# Nanobody mutations at the surface of a DOPA 4,5-dioxygenase family protein

Target, a DOPA 4,5-dioxygenase family protein from Acidocella sp.: MDCSDITSYHAHIYFRDEAERGRARDLREQIAARFCVQMGRWHDKPVGPHAAGMYQVAFEVALFARFVPWLMLNRQDLVVFLHPNTLMPRRDHETHAVWMGDRLPLCNLEQLDEKIEPNQREVVVPNVGPGVKWP

Starting nanobody, numbered sequentially along the chain: QVQLQESGGGLVQPGGSLRLSCAASGSSFTFERMGWYRQVPGKERELVATIDDEGEAQFADSARGRFTISRGNAKNTVYLQMNNLKPEDTAVYYCWSAYYPFDNRVTWGQGTQVTVSS

Co-folded model of the target and the binder:
């Protein structure tokens, strides 16, 4: 596979107790202040394949070199699940993925398609960050 | 299999209004985001507006102040009210939805033509 097969990335920031929850909220605010990303909803309970509370940060390929190193340095020991988005969503969550900190179990991966069509690819629409406008 | 069906396109004079509708079928889940893109032949699709399941909207600069977007929660339905239409708004308008929480994959409608001409 080639790097051009990656059309976006997801970072999932997990929190497993009240202390991590506080740090995850602080990290979320820091991300929103610095990076144009699509900030997903805050989930206090497991959702989809994720076994703990978390939020998703979806971002464009061009942001990787700025955002990912910043996240490595500023994640405050929170677990981060980082993966590309290709036409192979199941593999994106398995063999293509990177964990920062602990590795957590992922559930129900069989619900992800092995392949999707090009017109089904995620479209990232940044909703936070410098210069992002709301109505 | 989820399908999106647009309606409400047509021919309108400059300064006029149109209301586009889009309804999802074959879905038992709520889409986190729905919205509209448009495409002029020979150009890439461009964002017009999106709305999330909490009612938070986002607009392209070309649409802000002239268009509004709303959502029918129970039906995964989205509406685009387009006011003060201009010739540059002429395009095929595509309904769009994103599946969450798994892979954010999208579904596109087949499109509805909007033509603004005197």
């Amino acid at each position: 596979m080639d790097c051009s097969d990656i059309t976006s990335y997801h970072a999932h920031i997990y929190f497993r107790d009240e202390a991590e929850r506080g740090r995850a909220r602080d990290l979320r605010e820091q991300i929103a202040a610095r990076f144009c990303v699509q900030m997903g909803r805050w989930h206090d309970k497991p959702v989809g394949p994720h076994a703990a509370g978390m939020y998703q940060v979806a971002f464009e390929v061009a942001l990787f070199a700025r955002f990912v190193p910043w996240l490595m340095l500023n994640r405050q020991d929170l677990v981060v699940f980082l993966h590309p988005n290709t036409l192979m969503p199941r593999r994106d969550h398995e063999t293509h993925a990177v964990w920062m900190g602990d590795r957590l179990p992922l559930c129900n991966l069989e619900q992800l398609d092995e392949k999707i069509e090009p017109n089904q690819r995620e479209v990232v629409v940044p909703n936070v960050g410098p210069g992002v406008k709301w109505p | 299999q989820v399908q999106l069906q647009e309606s409400g396109g047509g021919l309108v004079q400059p300064g006029g209004s149109l209301r586009l509708s889009c309804a999802a079928s074959g879905s038992s889940f709520t889409f986190e985001r729905m919205g509209w893109y448009r495409q002029v032949p020979g150009k890439e699709r461009e964002l017009v507006a999106t709305i999330d399941d909490e009612g938070e909207a986002q607009f392209a600069d070309s649409a802000r102040g002239r268009f509004t977007i709303s959502r029918g929660n129970a039906k995964n339905t989205v509406y685009l009210q387009m006011n003060n239409l201009k010739p540059e708004d002429t395009a095929v308008y595509y309904c769009w939805s994103a599946y969450y929480p798994f892979d954010n994959r999208v579904t596109w409608g087949q499109g509805t033509q909007v033509t603004v001409s005197s």

None of these nanobodies was made or assayed, so every structure and binding effect is a prediction.

## The CDR3 loop

The first mutant was Y100K+P101R+R105F. In the parent nanobody, Y100 lay against target H43 and P101 against target V47, while R105 formed a salt bridge with target D113 and touched target Q120. The predicted loss was large, and the parent was kept. The model could not place the mutant reliably, leaving no contacts to explain the result.

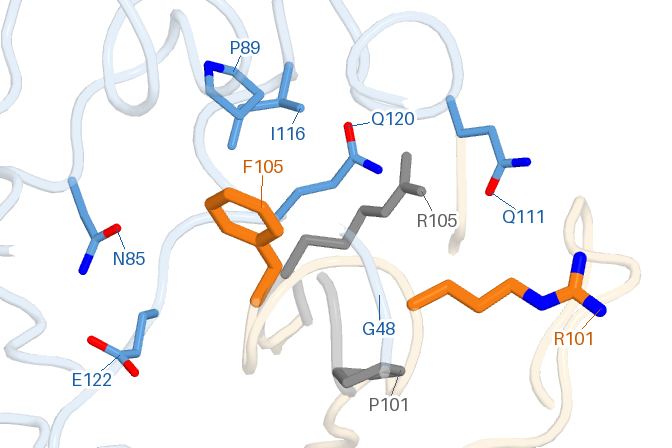
R105F and P101R near target G48, Q111 and Q120, with old side chains gray, new ones orange and target residues blue. These views use one predicted model apiece and draw its polar contacts as dashes; the text counts only contacts that most of the models share.

A98Q replaced an alanine that made no consistent contact with the target. It was favored by the calculation and became the parent. Q98 hydrogen-bonded to target Q38, suggesting that the longer, polar side chain reached a partner that a methyl group could not.

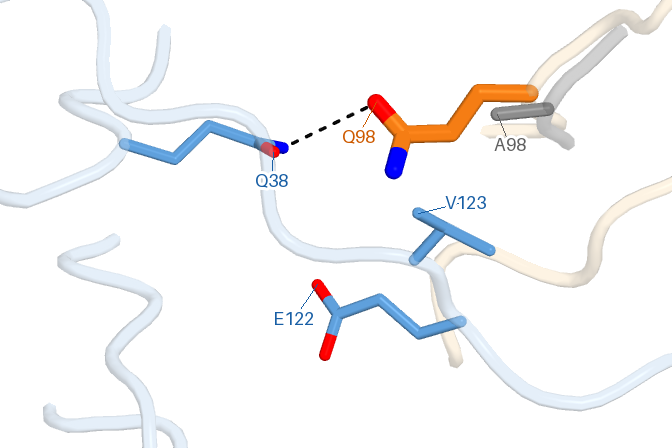
A98Q with target Q38, E122 and V123.

## Target Q38 and the C-terminal tail

R33N changed a CDR1 arginine that packed against target Q38 and hydrogen-bonded to it and to the target's V125 backbone. The mutant was less likely to bind, by the model, and was dropped. N33 only grazed Q38, and the binder's Y100 lost target H43. Asparagine was probably too short to replace arginine here.

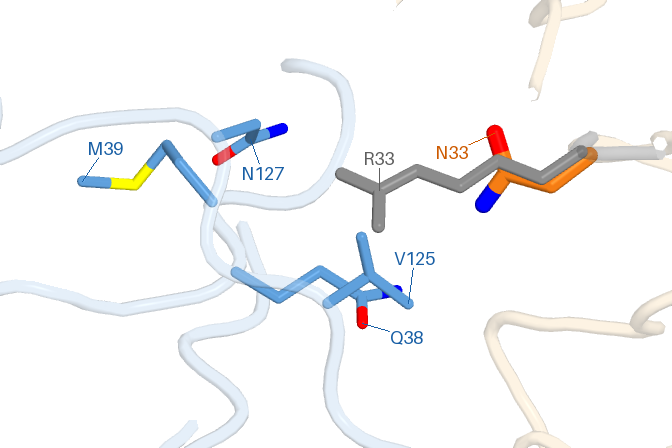
R33N with target Q38, M39 and V125.

Next came A57T+Q58V+Q98L. In CDR2, A57 brushed target W134 and P135, while Q58 bonded to the target's P126 backbone and rested on its N127 and W134. Q98 held target Q38. The combination was computed to be strongly unfavorable, so the parent stayed. No dependable pose emerged. Neither valine nor leucine has a hydrogen-bonding side chain, but no single mutation could be blamed.

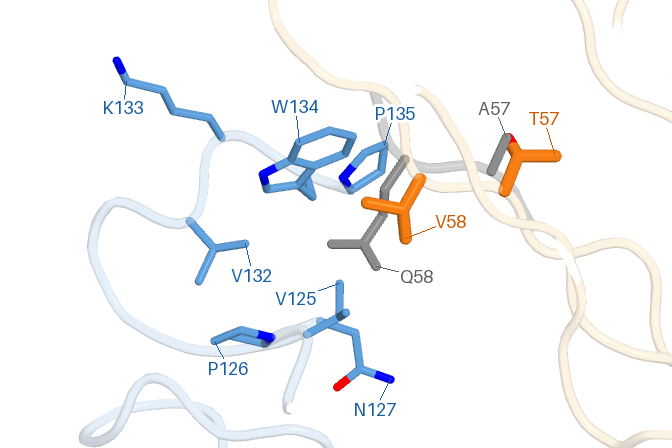
Q58V and A57T near target P126, N127, W134 and P135.

## CDR3 along the target's L112–V123 stretch

A57P+P101K+D103T+R105Y altered the lightly engaged A57 and three CDR3 residues. P101 had touched target V47 and G48, D103 target L112, and R105 target D113 and Q120. This mutant outperformed the parent in silico and replaced it.

K101 took over the salt bridge to target D113, while Y105 hydrogen-bonded to that aspartate and packed on target I116. T103 met target H93 and L112, and P57 met target P135. Moving the positive charge may have kept D113 paired while freeing position 105 to cover a hydrophobic residue. The mutations shared the credit, and the gain came although Y100 lost target H43 and W108 lost its bond to the target's N119 backbone.

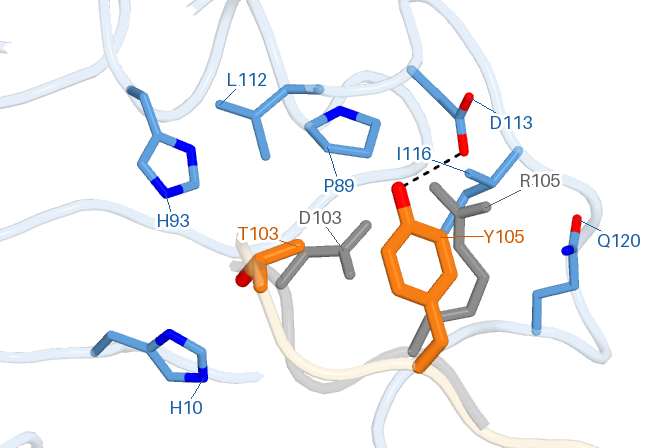
R105Y and D103T with target H93, L112, D113 and I116.

In Q58V+Q98T+V106W, the outgoing Q58 had contacted target P126 and W134, whereas Q98 by now only skimmed target Q38, E122 and V123. V106 had paired backbone to backbone with target Q120 and packed on target R121 and E122. The calculation strongly disfavored the mutant, which was set aside. V58 and T98 found no stable partners. W106 kept the backbone bond and added target V123, but N104 lost target E122 and W108 lost target N119. The bulky indole may have disturbed its neighbors.

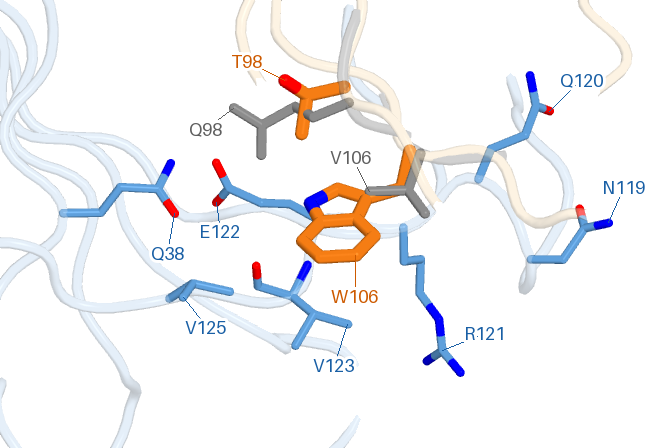
V106W and Q98T with target Q38 and Q120 through V123.

R33V+F102Y+V106I changed R33, which held target Q38 and V125, and V106, which lay along target Q120 to E122. It also changed F102, nestled among target G48, P49, N108, Q111 and L112. A large predicted loss left the parent in place. Y102 kept that packing and added bonds to the target's G48 and C107 backbones, and I106 extended to target V123. However, V33 hardly reached Q38, and N104 lost its bond to target E122. Those losses may have outweighed the additions.

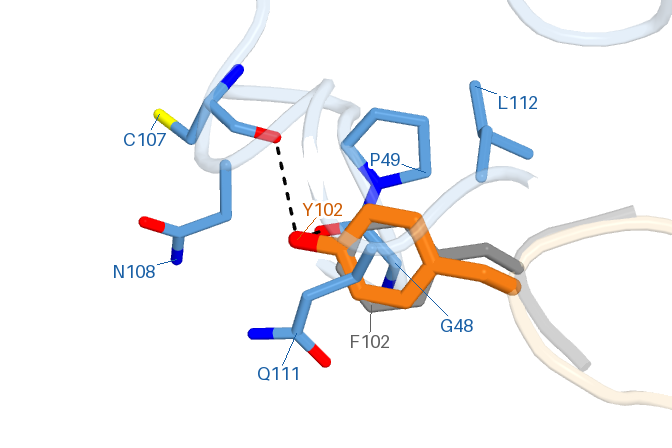
F102Y with target G48, P49, C107, N108, Q111 and L112.

## CDR1 and CDR2 beside target R41 and the tail

D53L+Q58E+F102Y+Y105R involved D53's salt bridge to target R41, Q58's hold on target P126 and W134, F102's pocket, and Y105's contacts with target D113 and I116. By the model, this mutant was much less likely to bind, and it was discarded.

L53 merely packed on R41, although the binder's E32 gained a salt bridge there. E58 lost the P126 backbone bond, as expected of a carboxylate with no hydrogen to donate. Y102 bonded to target Q111 but packed less widely. R105 reclaimed D113 while K101 lost it, hinting that the two positive side chains competed.

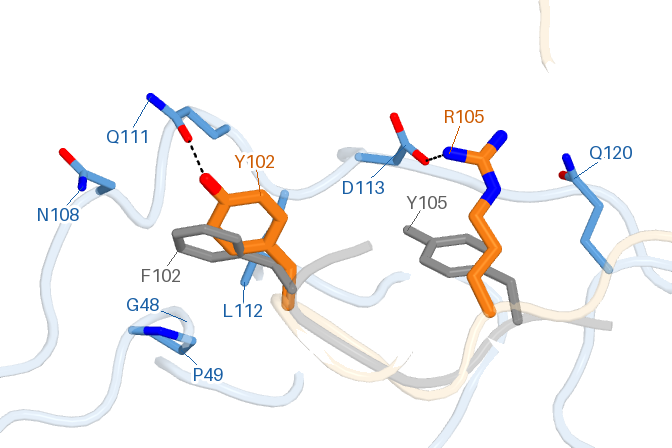
F102Y and Y105R with target G48, Q111, L112, D113 and Q120.

R33N+E56Y+Y99Q paired a change at R33, the partner of target Q38 and V125, with two peripheral ones: E56 only brushed target W134, and Y99 target Q120. It underperformed badly in silico and was not kept. N33 again fell short, Y56 remained marginal and Q99 had no lasting contact. CDR3 also shifted, gaining target P89 but losing the contacts of F102 with target N108 and T103 with target L112. Shortening R33 probably contributed, as it had been unfavorable alone.

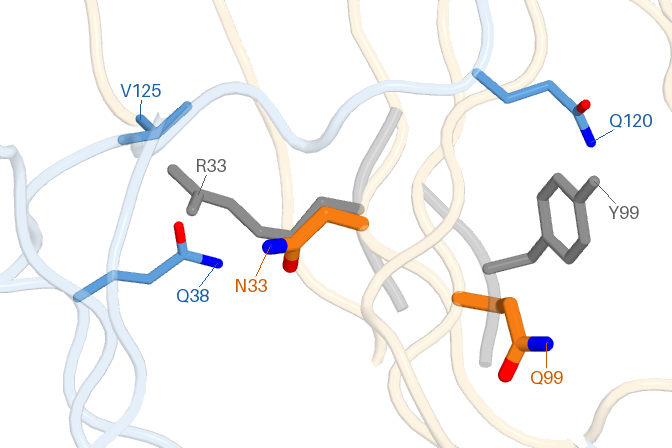
R33N and Y99Q with target Q38, Q120 and V125.

D53E lengthened the acid paired with target R41. The calculation was essentially indifferent, and the parent was retained. E53 preserved the salt bridge and added some packing, so either length seemed able to meet the flexible arginine.

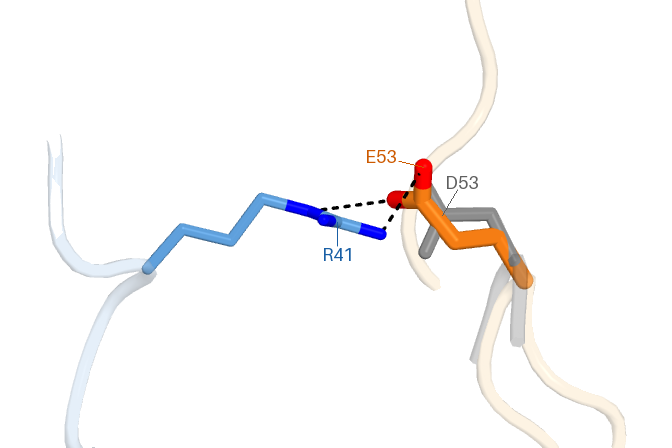
D53E with target R41.

In Q58E+Q98M+Y105L, the residues replaced were Q58 at target P126 and W134, Q98 loosely beside target Q38, and Y105 at target D113 and I116. The result was computed to be unfavorable, and the parent stood. E58 only skimmed the target's tail, and M98 barely met Q38. L105 still covered I116 but could not bond to D113. The missing hydrogen bonds at 58 and 105 were plausible causes.

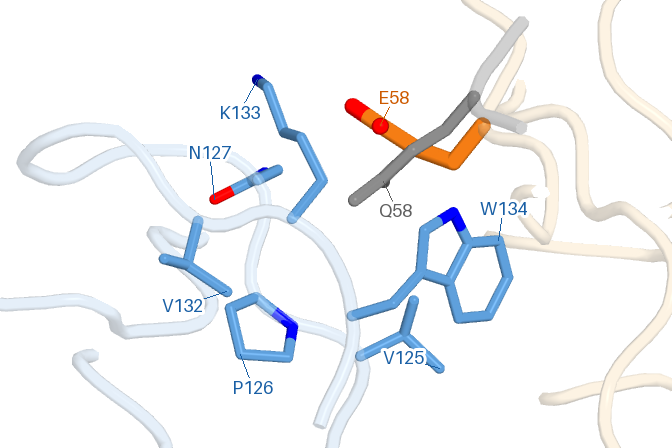
Q58E with target P126, N127, K133 and W134.

F31I+Q58V+V106T changed F31, which had no regular target contact, Q58 at target P126 and W134, and V106 along target Q120 to E122. The mutant was more likely to bind, by the model, and became the parent.

T106 kept the backbone pairing with Q120 and added hydrogen bonds to the target's R121 and V123 backbones. Threonine offers a hydroxyl in a valine-like shape, which may have suited this exposed backbone. I31 still made no steady contact. V58 packed on target V125 and N127, T50 on V125, and W96 on V123. R33 traded its hydrogen bonds for one to the target's M39 backbone. Q58V had also appeared in two disfavored mutants, so its value may have depended on the accompanying mutations.

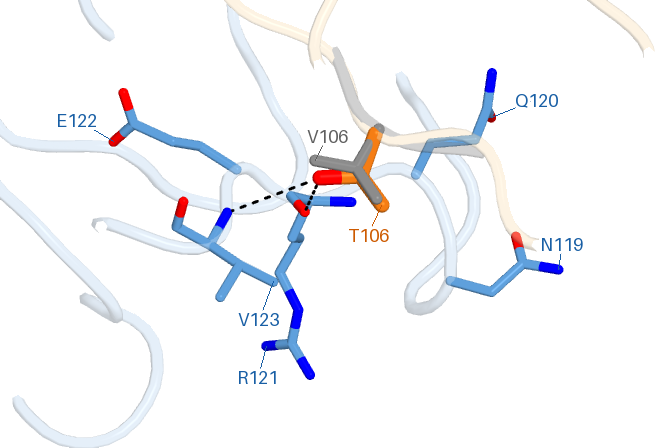
V106T with target Q120, R121, E122 and V123.

## The CDR3 tip near target H10 and L112

N104T replaced an asparagine that hydrogen-bonded to target H10, Q56 and E122. It brought a predicted loss and was not adopted. T104 only packed against E122. An amide can donate and accept hydrogen bonds at once, and the shorter, branched threonine apparently could not span this network.

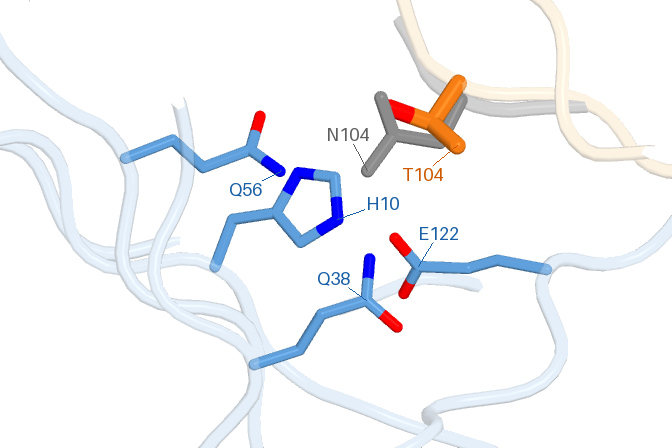
N104T with target H10, Q56 and E122.

R33Y+D53Y+Y99R+F102S altered R33 at target Q38 and M39, D53 at target R41, the peripheral Y99 near target Q120, and F102 in its pocket. The calculation heavily disfavored it, and the parent remained. Both new tyrosines packed without the former polar bonds, R99 found no steady partner, and S102 retained only target P49. Despite new packing by Q98 and Y100, the links from Q98 to target Q38, K101 to target D113 and T103 to target L112 disappeared. Emptying the pocket may have unsettled CDR3, though this was not isolated.

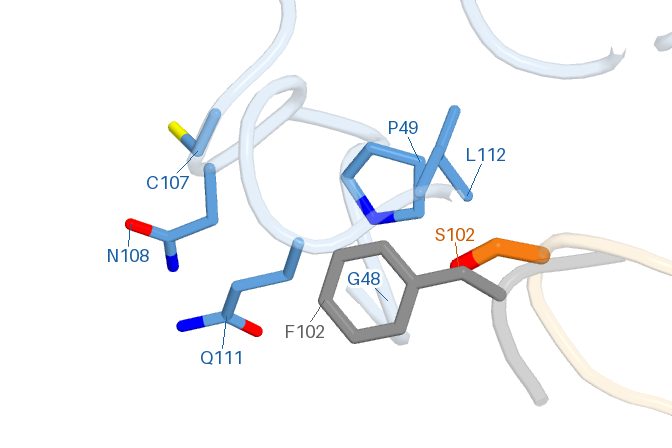
F102S with target G48, P49, N108, Q111 and L112.

T103V swapped a hydroxyl for a methyl on a residue touching target L112. It underperformed in silico, leaving the parent unchanged. V103 packed on target P89 instead, and neighboring N104 lost its hold on target H10. A shift toward P89 may have pulled the loop tip out of position.

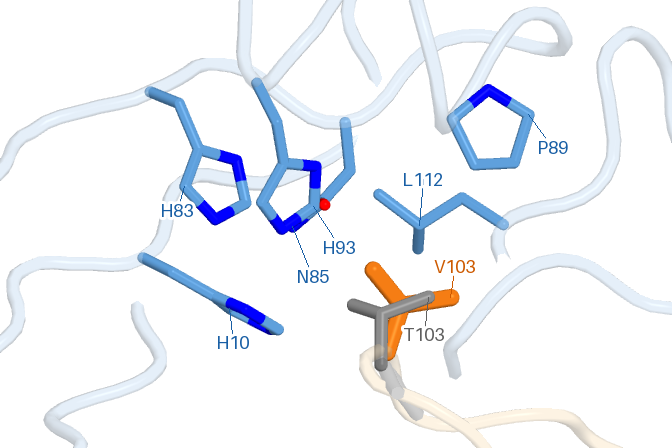
T103V with target H10, P89 and L112.

## The overall interface

The best design carried F31I+A57P+Q58V+A98Q+P101K+D103T+R105Y+V106T. Its interface was modelled with confidence, and it was far more likely to bind than the starting nanobody, by the model.

Final nanobody: QVQLQESGGGLVQPGGSLRLSCAASGSSFTIERMGWYRQVPGKERELVATIDDEGEPVFADSARGRFTISRGNAKNTVYLQMNNLKPEDTAVYYCWSQYYKFTNYTTWGQGTQVTVSS

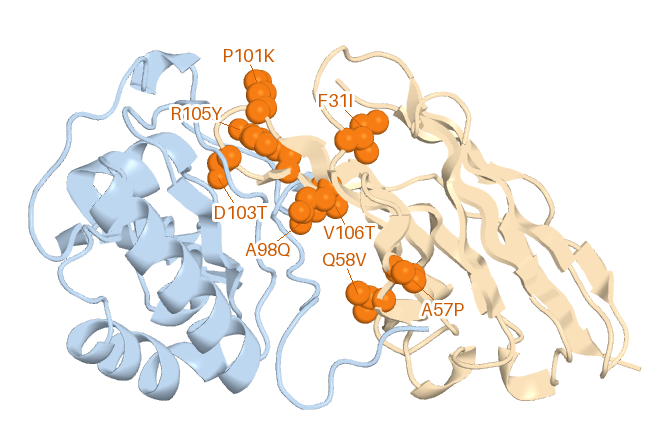
The whole final complex, with the target pale blue, the binder pale orange and side chains differing from the start as orange spheres.

The predictions favored an interface carried mainly by CDR3. Single mutants supported glutamine at binder position 98 for target Q38, threonine over valine at 103 beside target L112, and asparagine at 104 for target H10, Q56 and E122. They also supported a long arginine at 33 near target Q38, and accepted either acid at 53 opposite target R41.

Combined mutants gave less certain support to phenylalanine at 102 in the target's G48–P49–L112 pocket, lysine at 101 for target D113, tyrosine at 105 for target D113 and I116, and threonine at 106 along the target's Q120–V123 backbone. Valine at 58 suited target V125 in only one combination.

The calculations argued against shortening R33 or N104. More tentatively, they disfavored an uncharged residue at 53, an acid at 58, serine or tyrosine at 102, and larger hydrophobic residues at 106. Added contacts generally brought no predicted gain when they came at the expense of the polar network around N104.